A phenylalanine on an exposed strand, flanked by leucines and a tyrosine, marked the site on the target, the N-terminal domain of maize glutathione S-transferase 1.

Target sequence: APMKLYGAVMSWNLTRCATALEEAGSDYEIVPINFATAEHKSPEHLVRNPFGQVPALQDGDLYLFESRAICKYAARKNKPEL

Starting minibinder, 72 residues: GPPPLLLFFDSNGRPAAILPRGIPMTPENAEKFKRVLERAKREGRSPEETAADLARELGLSSPDQVRQIVLN

In silico complex, binder last:
């Protein structure tokens, strides 16, 4: 299944993470989080990002938050420690 | 053995994120992650102390199960 990148459309941090995933050739989709309905603070999203922020990445059963960590993870095929 | 979970730090040693390999992502575990990271920021805990705190919160047998990664 593709990775899921959760975030606010048009956000700089979402775009930076998406660019890293594109450059890695990753199979992913963007899942918009609706701030107007406070979806970022929903119990479902707090599992993805415990601080209720975006972006967050899901790779199968793995969840990762923080845009710099996501970008580093996106480039992981050259980093066996990841 | 299973790959270790990853604890990410910025270049100043402040914790930034966790990649929770081998840990089910439940509300309880997410809250443990938040608590460990908040304590480290609040108290200025070292990367080694933070990894030990995380291992203890998750009931891991050793801090070796937590690998530290620096973000650039």
């Amino acid at each position: 299944a593709p990775m899921k990148l959760y975030g606010a459309v048009m956000s700089w941090n979402l775009t930076r993470c998406a660019t890293a995933l594109e450059e890695a050739g990753s199979d992913y989709e963007i899942v918009p989080i609706n701030f107007a309905t406070a979806e970022h603070k929903s119990p479902e999203h707090l599992v993805r990002n415990p601080f209720g922020q975006v972006p967050a990445l899901q790779d199968g059963d793995l969840y990762l938050f923080e845009s710099r960590a996501i970008c580093k993870y996106a480039a992981r095929k050259n980093k066996p420690e990841l | 053995g299973p790959p270790p979970l990853l604890l990410f730090f910025d270049s100043n040693g402040r914790p930034a994120a966790i990649l929770p390999r081998g840990i089910p992502m439940t509300p309880e575990n997410a809250e443990k992650f938040k608590r460990v990271l908040e304590r480290a920021k609040r108290e200025g805990r070292s990367p080694e102390e933070t990894a030990a705190d995380l291992a203890r919160e998750l009931g891991l047998s050793s801090p070796d199960q937590v690998r530290q990664i620096v973000l650039n």

Structures and outcomes alike were computed, so a prediction, not an assay, decided every comparison. Each trial altered the parent, meaning the best design so far, and was judged against it. Residues belong to the binder unless marked as the target's.

Trial 1 put arginine in place of Leu6, tryptophan in place of Asp10, methionine in place of Pro20 and isoleucine in place of Lys34. Leu6 had rested against target Leu82, and Lys34 against target Pro50 and Phe51; the other two made only glancing contacts. The set greatly weakened predicted affinity. No reliable binding arrangement emerged, so contacts could not explain the loss.

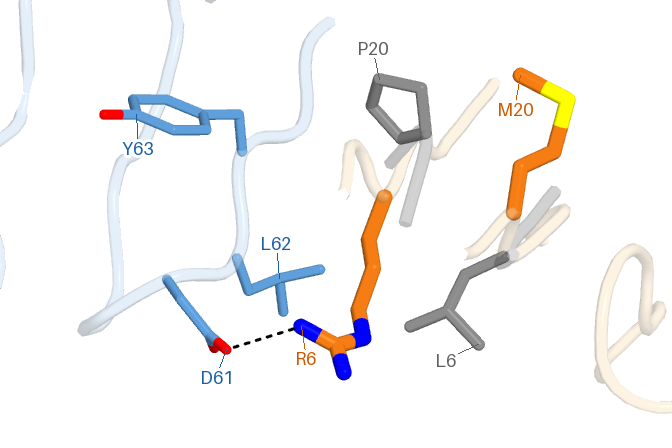
Arginine in place of Leu6 and methionine in place of Pro20, with target Asp61, Leu62 and Tyr63 and the old binder overlaid on the new pose (old side chains gray, new orange, target residues blue). Each close-up shows one of several predicted models, with close polar atoms joined by dashes; some don't hold up in repeat predictions, and the text doesn't count them.

Trial 2 put valine in place of Ala16, which met target Glu66 from the binder's second strand, and leucine in place of Pro27, which met target Val47 from the first helix. The consequence was stronger modelled binding, and this became the parent. Val16 kept its partner, while Leu27 reached target Leu46 and Met25 left target Val47. The larger side chains probably buried more surface, though neither was tested alone.

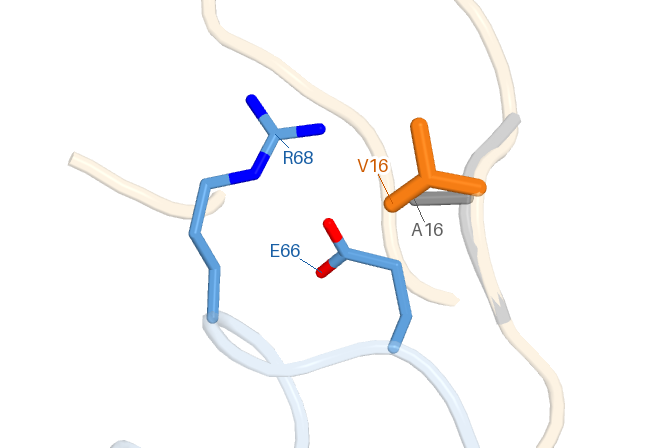
Valine in place of Ala16, with target Glu66 and Arg68.

Trial 3 put phenylalanine in place of Leu37, a helix residue lying against target Phe51 and Phe65. Under this variant, the predicted interaction was essentially unaffected. The ring met the same partners, suggesting that leucine already supplied enough nonpolar surface.

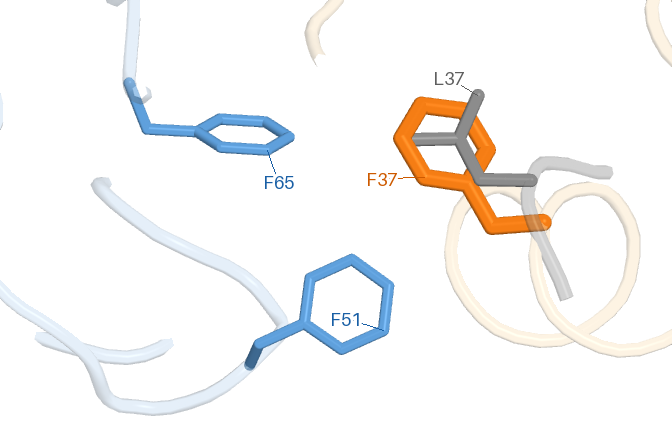
Phenylalanine in place of Leu37, with target Phe51 and Phe65.

Trial 4 put valine in place of both Ile18 and Ile69, threonine in place of Pro20 and proline in place of Val70. Ile18 and Pro20 had grazed the strand around target Tyr63; Ile69 had leaned on target Lys72 and Leu82, and Val70 had brushed that lysine. Here computed binding fell. Thr20 and Pro70 nevertheless made backbone hydrogen bonds to target Tyr63 and Lys72 respectively, while Arg67 lost its bond to target Glu81. Proline lacks a backbone NH and may have disturbed the third strand.

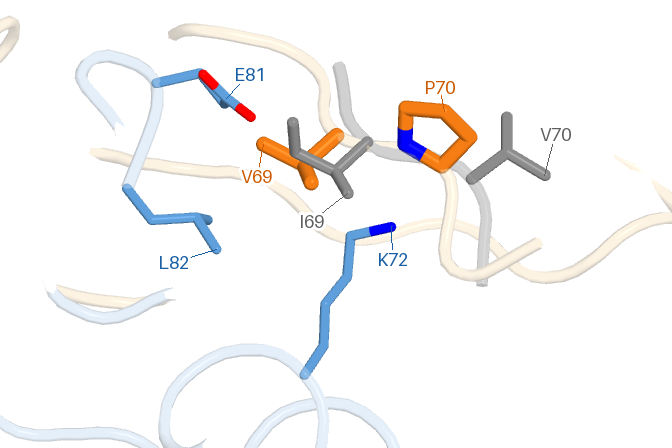
Valine in place of Ile69 and proline in place of Val70, with target Lys72, Glu81 and Leu82.

Trial 5 put glutamate in place of Leu6, a first-strand residue with no lasting target contact in this parent, and threonine in place of Pro20, which skimmed target Leu62 and Tyr63. The modelled complex suggested much looser binding. The binder sat differently, with Thr20 against target Phe51 and Glu66 and Glu6 unpartnered, so the pair may have unsettled the original fit.

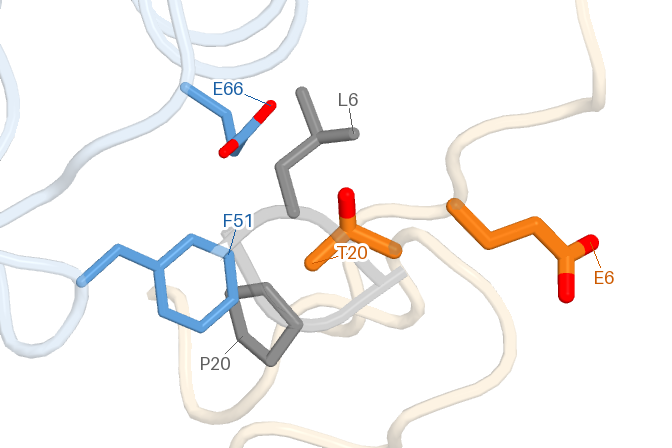
Threonine in place of Pro20 and glutamate in place of Leu6, with target Phe51 and Glu66 and the old binder overlaid on the new pose.

Trial 6 put valine in place of both Ala17 and Arg21, isoleucine in place of Met25 and leucine in place of Thr26. On the target, Phe65 and Glu66 had touched the alanine, Leu62 the arginine, Tyr63 the methionine and Val47, faintly, the threonine. This variant was predicted to bind far worse and could not be placed with confidence. Crowding at the closely fitted position 17 was one possible cause.

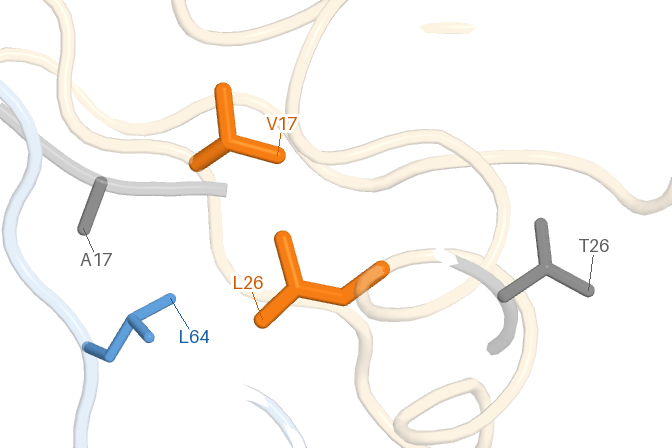
Valine in place of Ala17 and leucine in place of Thr26, with target Leu64 and the old binder overlaid on the new pose.

Trial 7 put asparagine in place of Arg67, which hydrogen-bonded from the third strand to the backbone of target Glu81. This left predicted affinity about as it was. Asn67 found no consistent partner, so that bond probably contributed little.

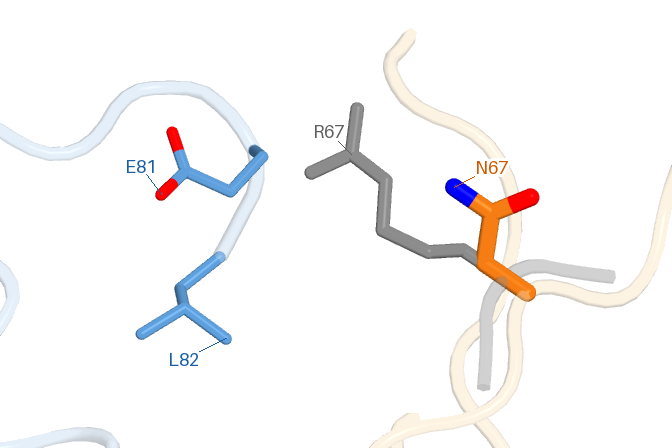
Asparagine in place of Arg67, with target Glu81 and Leu82.

Trial 8 put serine in place of Ile18, methionine in place of Pro20, leucine in place of Thr26 and phenylalanine in place of Ile69. Only Ile69 had made firm contact, with target Lys72 and Leu82. The consequence was sharply weakened binding in the prediction. With no dependable pose, the cause remained unclear, although serine may have removed nonpolar support from the binder's sheet.

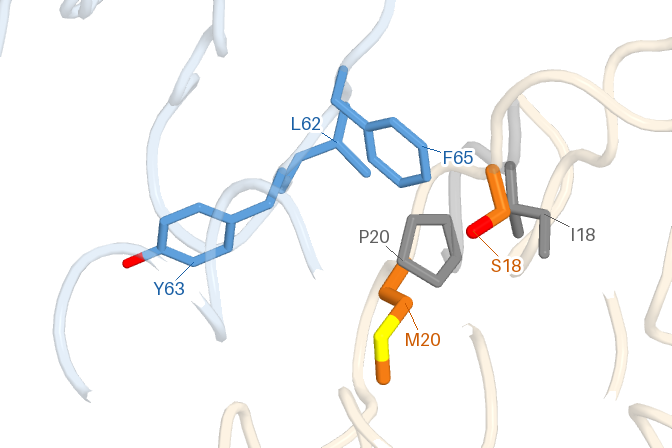
Methionine in place of Pro20 and serine in place of Ile18, with target Leu62, Tyr63 and Phe65.

Trial 9 put tryptophan in place of Asp10, a loop residue just reaching target Arg68. The computed interaction was little affected. Trp10 made no persistent contact, though Phe9 gained some and Phe8 left target Ala69. A large ring apparently offered little without a surface to cover.

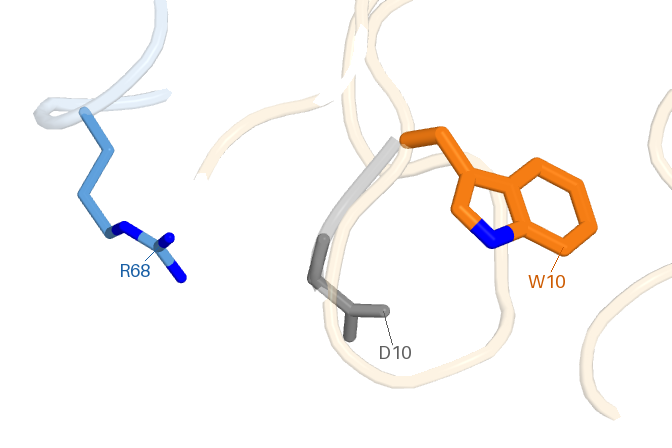
Tryptophan in place of Asp10, with target Arg68.

Trial 10 put glutamate in place of Leu6, valine in place of both Ile18 and Ile69, and threonine in place of Pro20. Leu6 had lacked a steady partner, Ile18 and Pro20 had grazed the target's strand, and Ile69 had met target Lys72 and Leu82. Here predicted binding rose, and all four were carried forward. Glu6 formed a salt bridge with target Arg76, Val18 settled against target Phe65, and Val69 retained target Lys72. Thr20 and Gly22 bonded backbone to backbone with target Tyr63 and Asp61, plausibly extending the strand pairing once proline was gone. Yet each substitution had appeared in the poorer variant of trial 4 or 5, so the benefit seemed to depend on the combination.

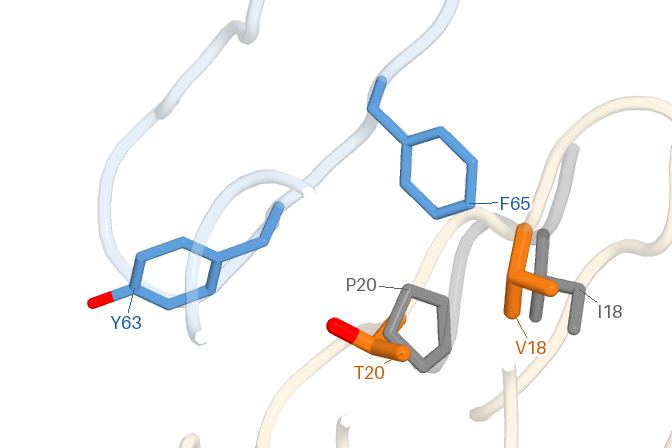
Valine in place of Ile18 and threonine in place of Pro20, with target Tyr63 and Phe65.

Trial 11 put isoleucine in place of Phe33, a helix residue that only brushed target Pro50. The modelled complex suggested tighter binding, making this the parent. Ile33 nestled against target Pro50 and Phe65, while Val18 eased away from the latter. The compact, branched side chain probably fitted this nonpolar patch better than a flat ring.

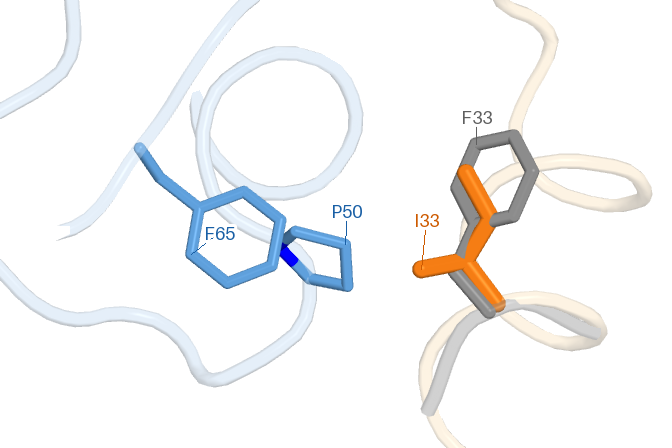
Isoleucine in place of Phe33, with target Pro50 and Phe65.

Trial 12 put leucine in place of Lys34, which lay along target Pro50 and Phe51. This variant was predicted to bind about the same. Leucine kept both contacts, suggesting that lysine's hydrocarbon stem mattered more than its charge.

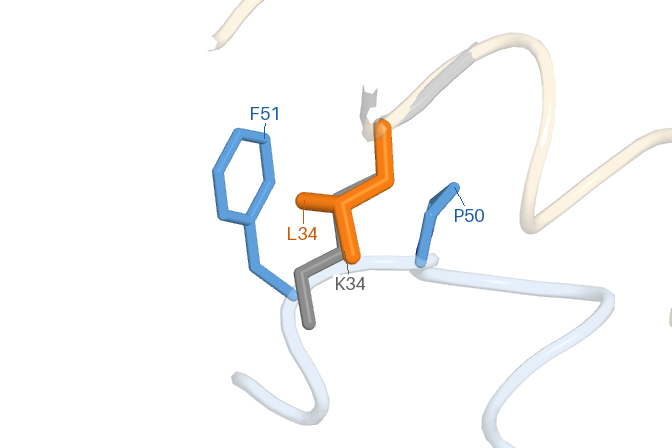
Leucine in place of Lys34, with target Pro50 and Phe51.

Trial 13 put isoleucine in place of Val18, lightly touching target Tyr63 through Phe65, and proline in place of Gly22, a loop residue bonded to the backbone of target Asp61. The pair greatly weakened predicted affinity. That bond vanished and Ile33 left target Phe65, although Arg21 gained a salt bridge to target Asp61. Earlier parents had carried Ile18, so rigid proline replacing flexible glycine was the likelier cause, though it was not isolated.

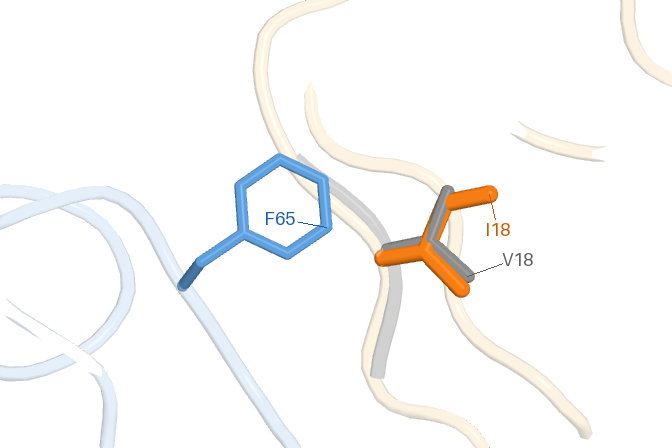
Isoleucine in place of Val18, with target Phe65.

Trial 14 put arginine in place of Lys34, against target Pro50 and Phe51. Modelled binding was roughly preserved. Arginine held both contacts, presumably because it too has a long nonpolar stem.

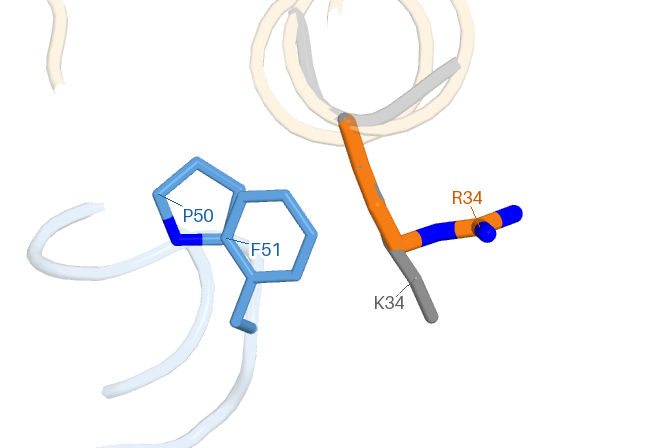
Arginine in place of Lys34, with target Pro50 and Phe51.

Trial 15 put lysine in place of Val18, which skimmed target Tyr63, Leu64 and Phe65. Under this variant, the predicted interaction was disfavoured. Lys18 touched target Phe65 and bonded to the backbone of target Tyr63, but Val16, Met25 and Ala30 each lost a contact. Accommodating a long, charged side chain may have displaced the surrounding interface.

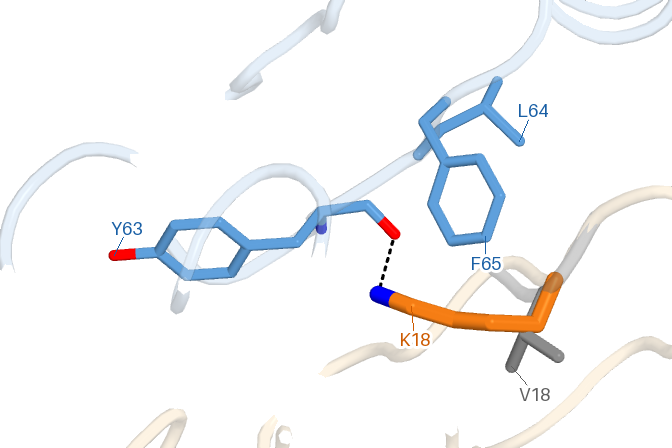
Lysine in place of Val18, with target Tyr63, Leu64 and Phe65.

Trial 16 put isoleucine in place of both Thr20, backbone-bonded to target Tyr63, and Val69, resting on target Lys72. Here computed binding held about steady. Both contacts survived, and Ile20 also leaned on the tyrosine, suggesting that threonine's hydroxyl was dispensable.

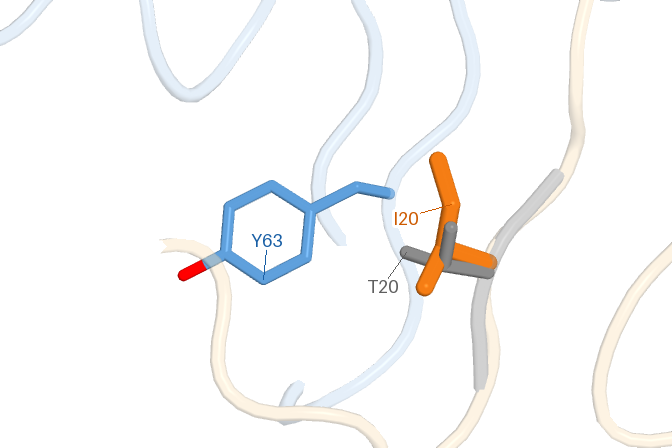
Isoleucine in place of Thr20, with target Tyr63.

The best design overall came from trial 11 and carried Glu6, Val16, Val18, Thr20, Leu27, Ile33 and Val69. It was predicted to bind far better than the start, with a confidently modelled interface.

Final sequence: GPPPLELFFDSNGRPVAVLTRGIPMTLENAEKIKRVLERAKREGRSPEETAADLARELGLSSPDQVRQVVLN

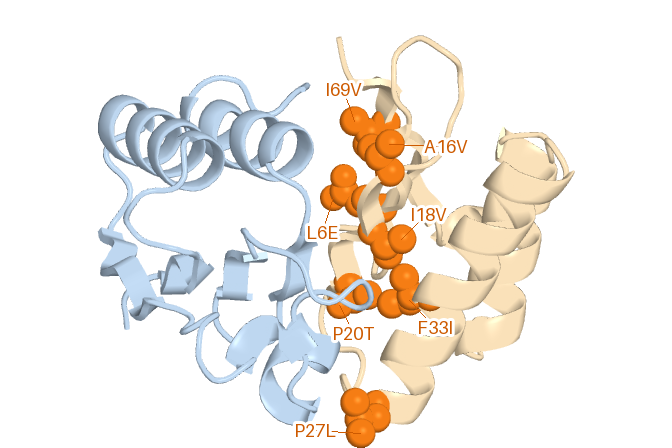
The whole final complex, with the target pale blue, the binder pale orange and side chains that differ from the start as orange spheres.

The predictions favoured a binder strand paired with the target's, with backbone bonds from position 20 (threonine or isoleucine) to target Tyr63 and from Gly22 to target Asp61. Along it, small Ala17 faced target Phe65, valine suited position 18, and Leu19 covered target Leu62, Leu64 and Tyr73. On the helix, they favoured aliphatic side chains at 27, against target Pro43, Leu46 and Val47, and at 33, against target Pro50 and Phe65. Positions 34 and 37 accepted different side chains offering nonpolar surface to target Phe51. Nonpolar Phe8, Val69 and Leu71 covered the helix bearing target Ala69 and Lys72, while Glu6 complemented target Arg76 only alongside its companion substitutions. The predictions argued against lysine at 18 and, less certainly because other substitutions came with them, against proline at 22 or 70, serine at 18 and extra bulk at 17.